# Fitting a minibinder to the helical face of SirA

The surface covered by the binder was a largely helical face of SirA, the sporulation inhibitor of replication protein from Bacillaceae. Aromatic and aliphatic side chains lay there among charged and polar ones.

Target sequence: MERHYYTYLIEEEFASHYFGRESVMFKLFYDYHWTSPDQKSQLAAKQIEFITKPIPAAHIHKRMKMNLCREDYTQVDYVYRLIVPKGSASFIIKDRHIEILAKGPFDAETVFFEVLRKVSPCFLAMDFNMKRYGWLNPVKERNFV

Starting minibinder, 63 residues: MINYDLTEEEVEELEEIFKTPKGRRKFLKAILLMSGEEQYEFQQRIKGNERAAELFDEFLKRV

Computed backbone of the complex, before any changes:
Amino acid sequence: MERHYYTYLIEEEFASHYFGRESVMFKLFYDYHWTSPDQKSQLAAKQIEFITKPIPAAHIHKRMKMNLCREDYTQVDYVYRLIVPKGSASFIIKDRHIEILAKGPFDAETVFFEVLRKVSPCFLAMDFNMKRYGWLNPVKERNFV
Amino acid sequence: MINYDLTEEEVEELEEIFKTPKGRRKFLKAILLMSGEEQYEFQQRIKGNERAAELFDEFLKRV
């Protein structure tokens, strides 16, 4: 039983604008993800770049060290792996998104989502296979007005 | 009822918008705010006008 999340950091303006209408953003990412590399829309690529921010890797590494202190995990470069008795999860930092792969009946990936919530309220996590998506912090835009 | 195409004035307006980085960013944002049906119709109108298609291709390279 395998779970695969693509997590993007959404620009605050668009996170606020699309609150309650996340399906519009999901469709953009979903269609882009499943389009073959030679047929990917140049417009969709520019739109994704426009609405997202680079992943703040240094900040995430700092939070990981605080949250995973003395835990049984490994880190090689930008990849974190956690293995526990009934589950495993990998956390892979890319330039503009994070991939989280999880296996087993235990939700090992939960600790990674907790780290991301502490970094920013604007992370949108997407499982393209299961067609599920959601904000890691669902109340963020109420604080602007 | 022969022409759903962009008017000459509309094509000139697109060319003016695309001249500056600020205009290009504003236009990309405007497309994002369209419904999926509106985006499809917009792209069909662009595709159906040779000059507009050239301008839009250049816009995508510059934005």

All structures and binding effects described here were computed rather than measured. Each variant was made from the running best and compared with it, and its mutations were carried forward only if it took that design's place. The first running best was the starting design, whose position on SirA could not be modelled reliably.

## The middle of binder helix 2

The first variant carried L28D, and predicted affinity fell. The mutation replaced a hydrophobic side chain on helix 2 with a short acid that tends to suit helices poorly. Neither design had a dependable position on the target, so no particular contact could be blamed.

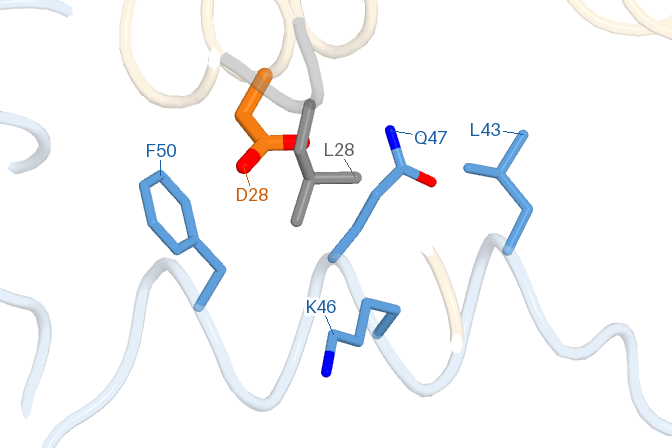
Binder mutation L28D near target L43, K46, Q47 and F50, with the old side chain in gray, the new one in orange and target residues in blue. Here and below, any dashes link polar atoms that lie close in one sampled model; a bond that most other predictions lack is treated as absent in the text.

I31K, about a turn farther along, was predicted to be harmful. A branched hydrocarbon gave way to a long, positively charged side chain. The binding mode remained uncertain, leaving no contacts to compare.

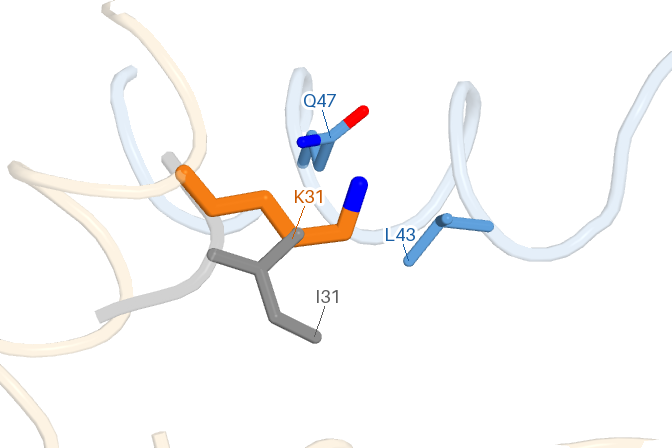
Binder mutation I31K near target L43 and Q47.

L28E lowered predicted affinity as well, again without a settled pose. Glutamate suits a helix better than aspartate, so the two results at binder position 28 suggested that the added charge or the lost leucine mattered more than helix propensity.

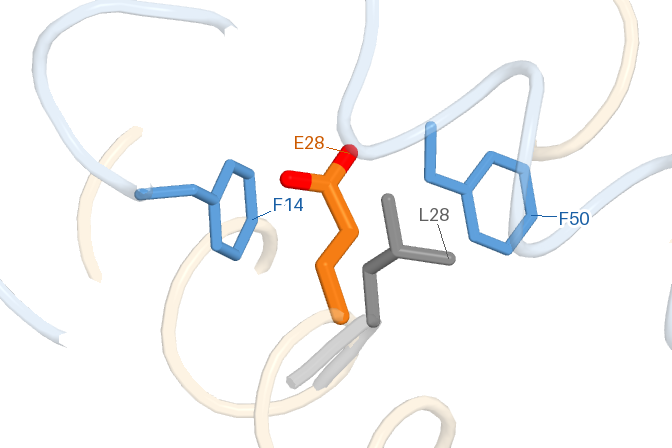
Binder mutation L28E near target F14 and F50, with the old binder superposed on the new pose.

## Across the binder's helices

The next variant combined K29I and L33I on helix 2 with K61E on helix 4, and predicted affinity dropped. It removed one positive charge, reversed another and introduced two β-branched side chains into a helix. With no reliable complex, their effects could not be separated.

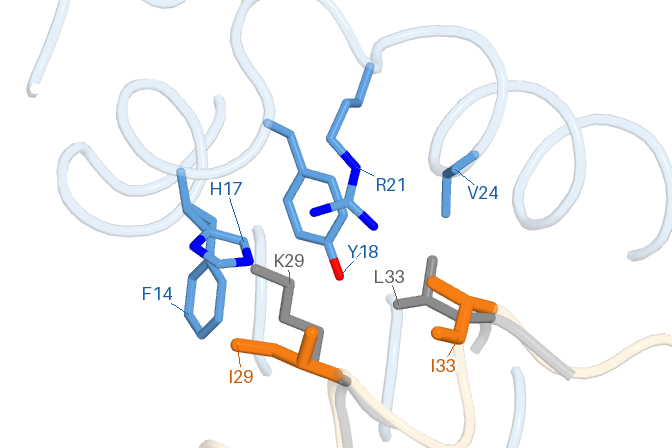
Binder mutations K29I and L33I near target F14, H17, Y18, R21 and V24, with the old binder superposed on the new pose.

Q43F on helix 3, together with L60A and K61R on helix 4, was predicted to be harmful. An amide became an aromatic ring, a leucine was trimmed to alanine, and one basic residue replaced another. The binder still lacked a defined placement, and the cause stayed open.

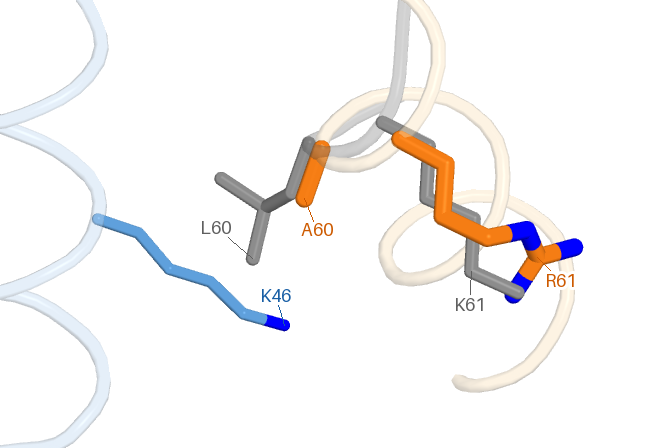
Binder mutations L60A and K61R near target K46, with the old binder superposed on the new pose.

With Q39A, predicted affinity declined. The mutation removed a polar amide from helix 3, but neither model offered trustworthy contacts to explain the loss. The starting design remained the running best.

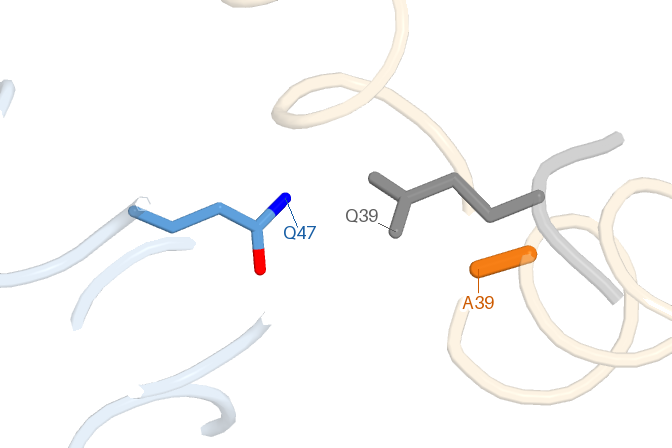
Binder mutation Q39A near target Q47.

F18V, on helix 1, raised predicted affinity sharply and was carried forward. The binder now took up a well-defined position on SirA, yet its V18 made no consistent contact with the target. The benefit was therefore probably indirect: the smaller side chain may have let the binder's helices settle into an arrangement that fitted SirA.

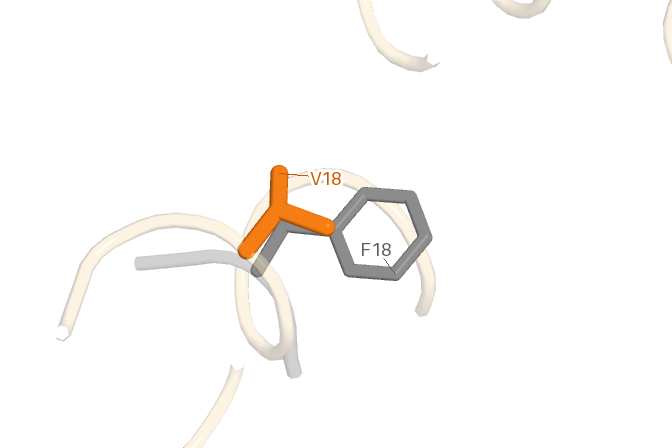
Binder mutation F18V, with no target residue close enough to be drawn.

## Around target F14, L43 and F50

When K29G, L32R and Q43M were added to the new running best, predicted affinity fell steeply. Binder K29 had formed a salt bridge with target E13 while lying against target F14 and F50, a pairing suited to lysine's charged tip and hydrocarbon stem. Binder L32 had nestled against target F14, Q47 and I51, whereas binder Q43 only grazed target L43. The variant lost its defined pose. Removing the lysine and putting a charge in a largely nonpolar site were both plausible causes.

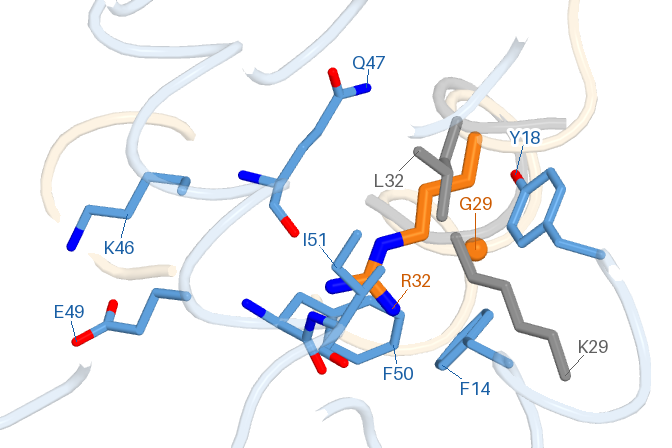
Binder mutations L32R and K29G near target F14, Y18, Q47, F50 and I51, with the variant superposed on the earlier pose.

The pair R25I and Q39F was predicted to be very harmful. Binder R25, on helix 2, had only brushed target F50, and binder Q39 had lightly touched target L43 and Q47. The variant could no longer be placed reliably, an effect that such marginal contacts did not readily explain.

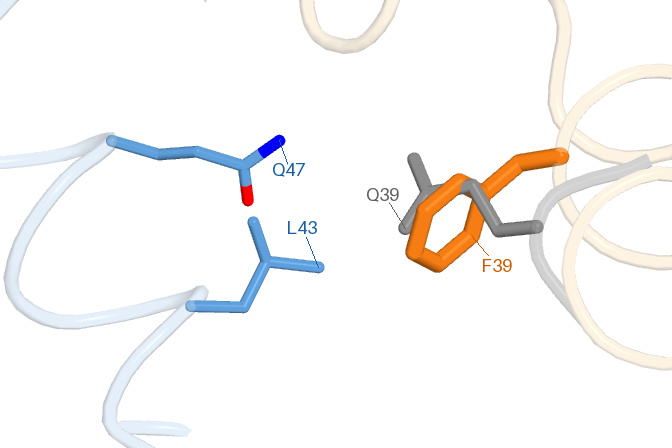
Binder mutation Q39F near target L43 and Q47.

L32Y with L60Q brought a large fall in predicted affinity. Both binder leucines had been in the interface, L32 against target F14, Q47 and I51, and L60 against target Q42 and L43. No dependable pose survived. Tyrosine may have been too bulky for the first site, or glutamine too polar for the second.

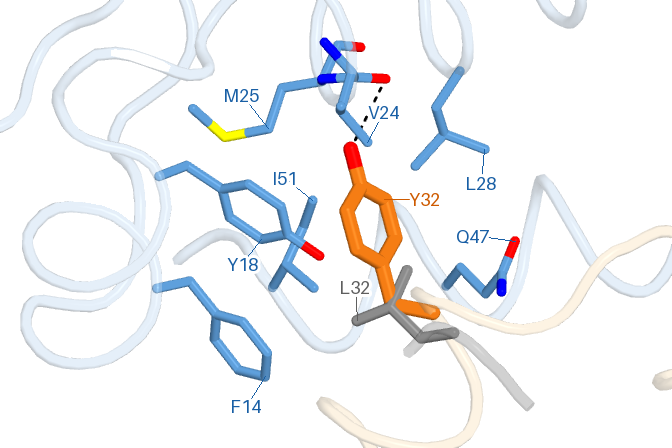
Binder mutation L32Y near target F14, Y18, V24, L28, Q47 and I51.

The combination of E13K, Q43L and E50K was predicted to be helpful, and all three mutations entered the running best. Where binder Q43 had hardly reached target L43, the new leucine packed against it, a natural hydrophobic pairing. Binder positions 13 and 50, on helices 1 and 4, had no persistent target contact before or after. The leucine offered the most visible explanation, but the two charge reversals could also have contributed through the binder's stability or longer-range electrostatics.

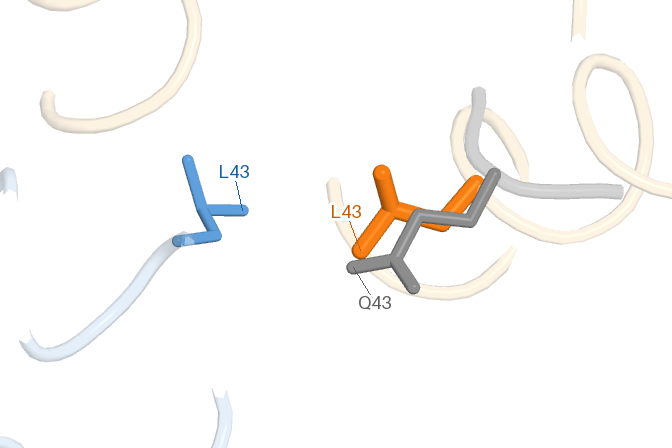
Binder mutation Q43L beside target L43.

L60D alone sent predicted affinity far down. Binder L60 had rested on target Q42 and L43, and with aspartate the complex became ill-defined. This single mutation showed that the position mattered in the models, probably because a short carboxylate could not cover the target's leucine and would be costly to remove from water.

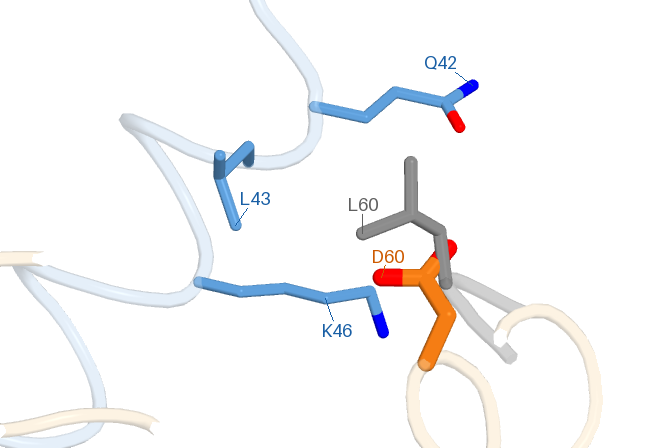
Binder mutation L60D near target Q42, L43 and K46.

## Opposite target E13

L28R together with K29R was predicted to be strongly harmful. Binder L28 had lain against target K46, Q47 and F50, next to the salt bridge between binder K29 and target E13. With two arginines, no clear binding mode remained. The result agreed with the earlier losses for charged residues at binder position 28, although either mutation could have been responsible here.

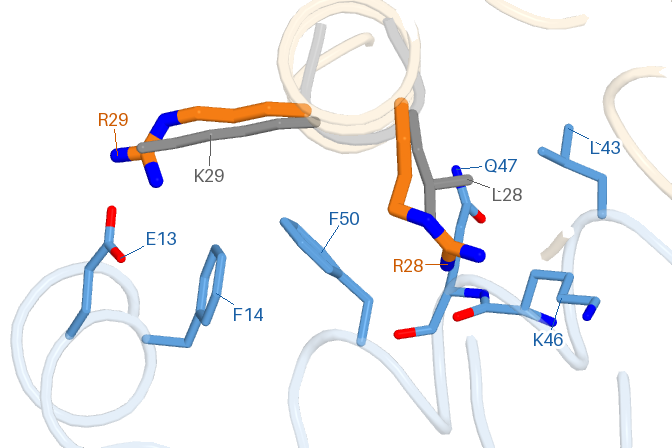
Binder mutations L28R and K29R near target E13, F14, K46, Q47 and F50, with the variant superposed on the earlier pose.

For K29L with L43M, predicted affinity dropped sharply. This variant kept an interpretable pose. Binder L29 touched target F14 and F19, but lacked the lysine's salt bridge to target E13 and its contact with target F50. Binder L32 left target F14 for target V24 and L28, and binder M43 made no steady contact where leucine had met target L43. The interface appeared to have shifted, with the new hydrophobic contacts failing to make up for those lost.

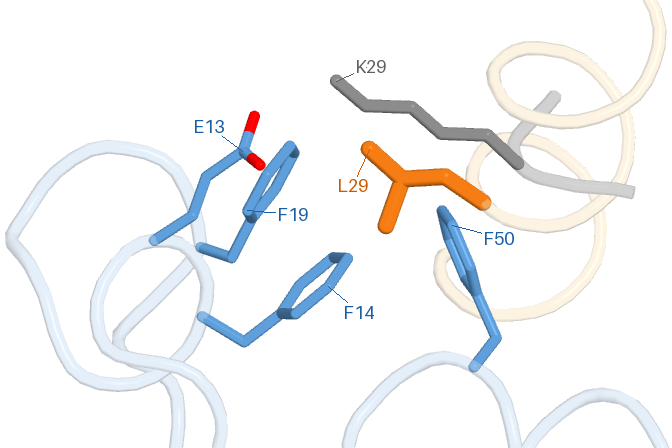
Binder mutation K29L near target E13, F14, F19 and F50.

V18F and K29I were jointly predicted to be very harmful. The first restored the starting phenylalanine at a position that had shown no regular target contact. The second removed the lysine that had engaged target E13, F14 and F50. The binder's placement became uncertain again, which the reversion alone might have explained.

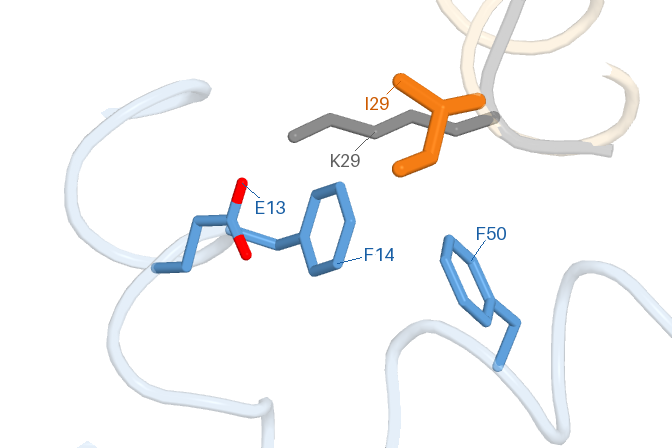
Binder mutation K29I near target E13, F14 and F50, with the variant superposed on the earlier pose.

A variant bearing K29R, F56W and L60F showed a steep fall in predicted affinity. Each mutation enlarged a binder side chain: K29 had paired with target E13, F56 on helix 4 had skimmed target L43, and L60 had covered target Q42 and L43. The defined pose disappeared, perhaps through crowding. Keeping the same charge or hydrophobic character at each position was not enough.

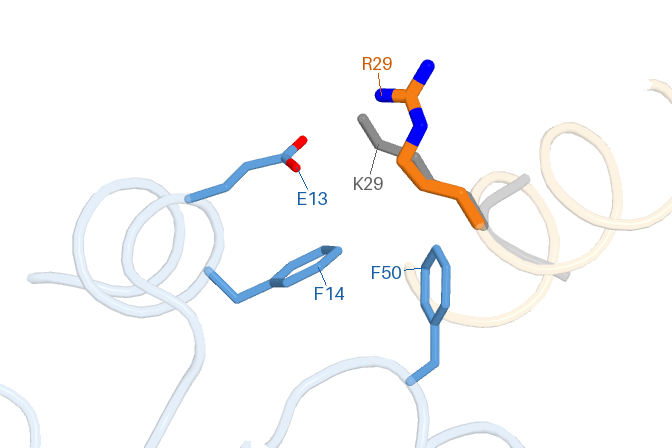
Binder mutation K29R near target E13, F14 and F50, with the variant superposed on the earlier pose.

## The edges of the interface

V63I, in the loop at the binder's C-terminus, lowered predicted affinity. Valine and isoleucine both leaned on target K46 and made a backbone hydrogen bond to it. The contacts therefore did not explain the cost of the extra carbon, and valine was retained.

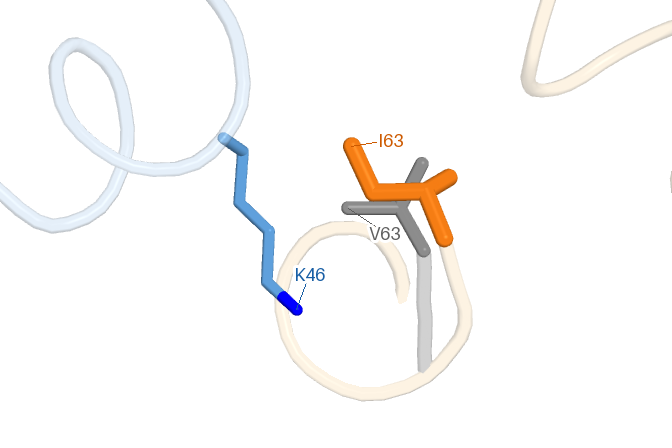
Binder mutation V63I beside target K46.

With L33Y and G36E, predicted affinity rose, and both mutations were kept. On helix 2, binder L33 had contacted target H17, whereas the larger tyrosine reached both H17 and F14, placing a ring among aromatic neighbours. On helix 3, binder G36 had made no lasting contact, but glutamate lay along target K27 and formed a salt bridge with it. It also came close to the like charge of target D31, a possible penalty. Either mutation, or both, could have supplied the gain.

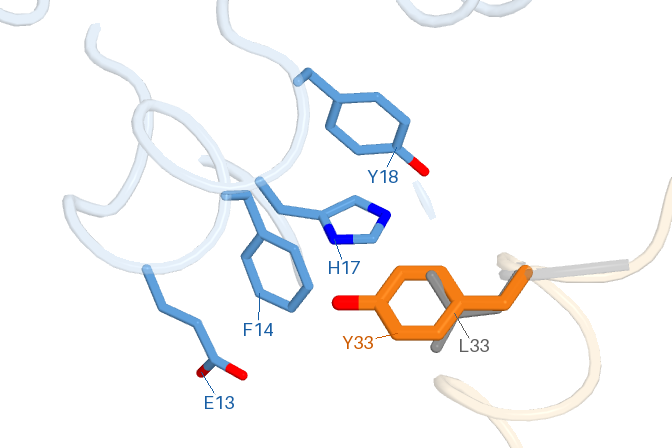
Binder mutation L33Y near target E13, F14, H17 and Y18.

## The interface as a whole

The best design overall carried E13K, F18V, L33Y, G36E, Q43L and E50K. Its predicted affinity was far above that of the starting design, and its interface was modelled with confidence.

Final sequence: MINYDLTEEEVEKLEEIVKTPKGRRKFLKAILYMSEEEQYEFLQRIKGNKRAAELFDEFLKRV

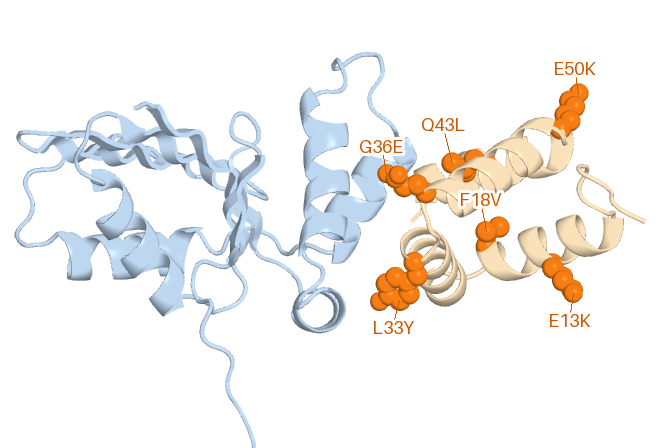
The final complex, with the target in pale blue, the binder in pale orange and the side chains that differ from the start as orange spheres.

The predictions favored a binder whose helix 2 covered the region around target F14 and F50 with mostly nonpolar surface. Binder L28 met target K46, Q47 and F50, binder I31 met target L43, and binder L32 met target F14 and Q47. At either end of this stretch, binder R25 rested on target F50 and the aromatic binder Y33 on target F14 and H17. Lysine appeared best suited to binder position 29, where it combined packing with a salt bridge to target E13, although every replacement came with other mutations.

Beyond that helix, the models favored leucines at binder positions 43 and 60 against target L43, and valine over isoleucine at position 63 beside target K46. An acid at binder position 36 paired with target K27, though it was tested only alongside Y33. Away from the contact surface, valine at binder position 18 was strongly preferred to phenylalanine.

The predictions argued against acids at binder positions 28 and 60, lysine at 31 and alanine at 39. With less certainty, because the mutations came in groups, they also disfavored replacing binder K29 or putting larger side chains at binder positions 28, 32 and 60. The favored pattern was medium-sized aliphatic side chains on the target's nonpolar patches, an aromatic ring beside target F14 and H17, and complementary charges facing target E13 and K27.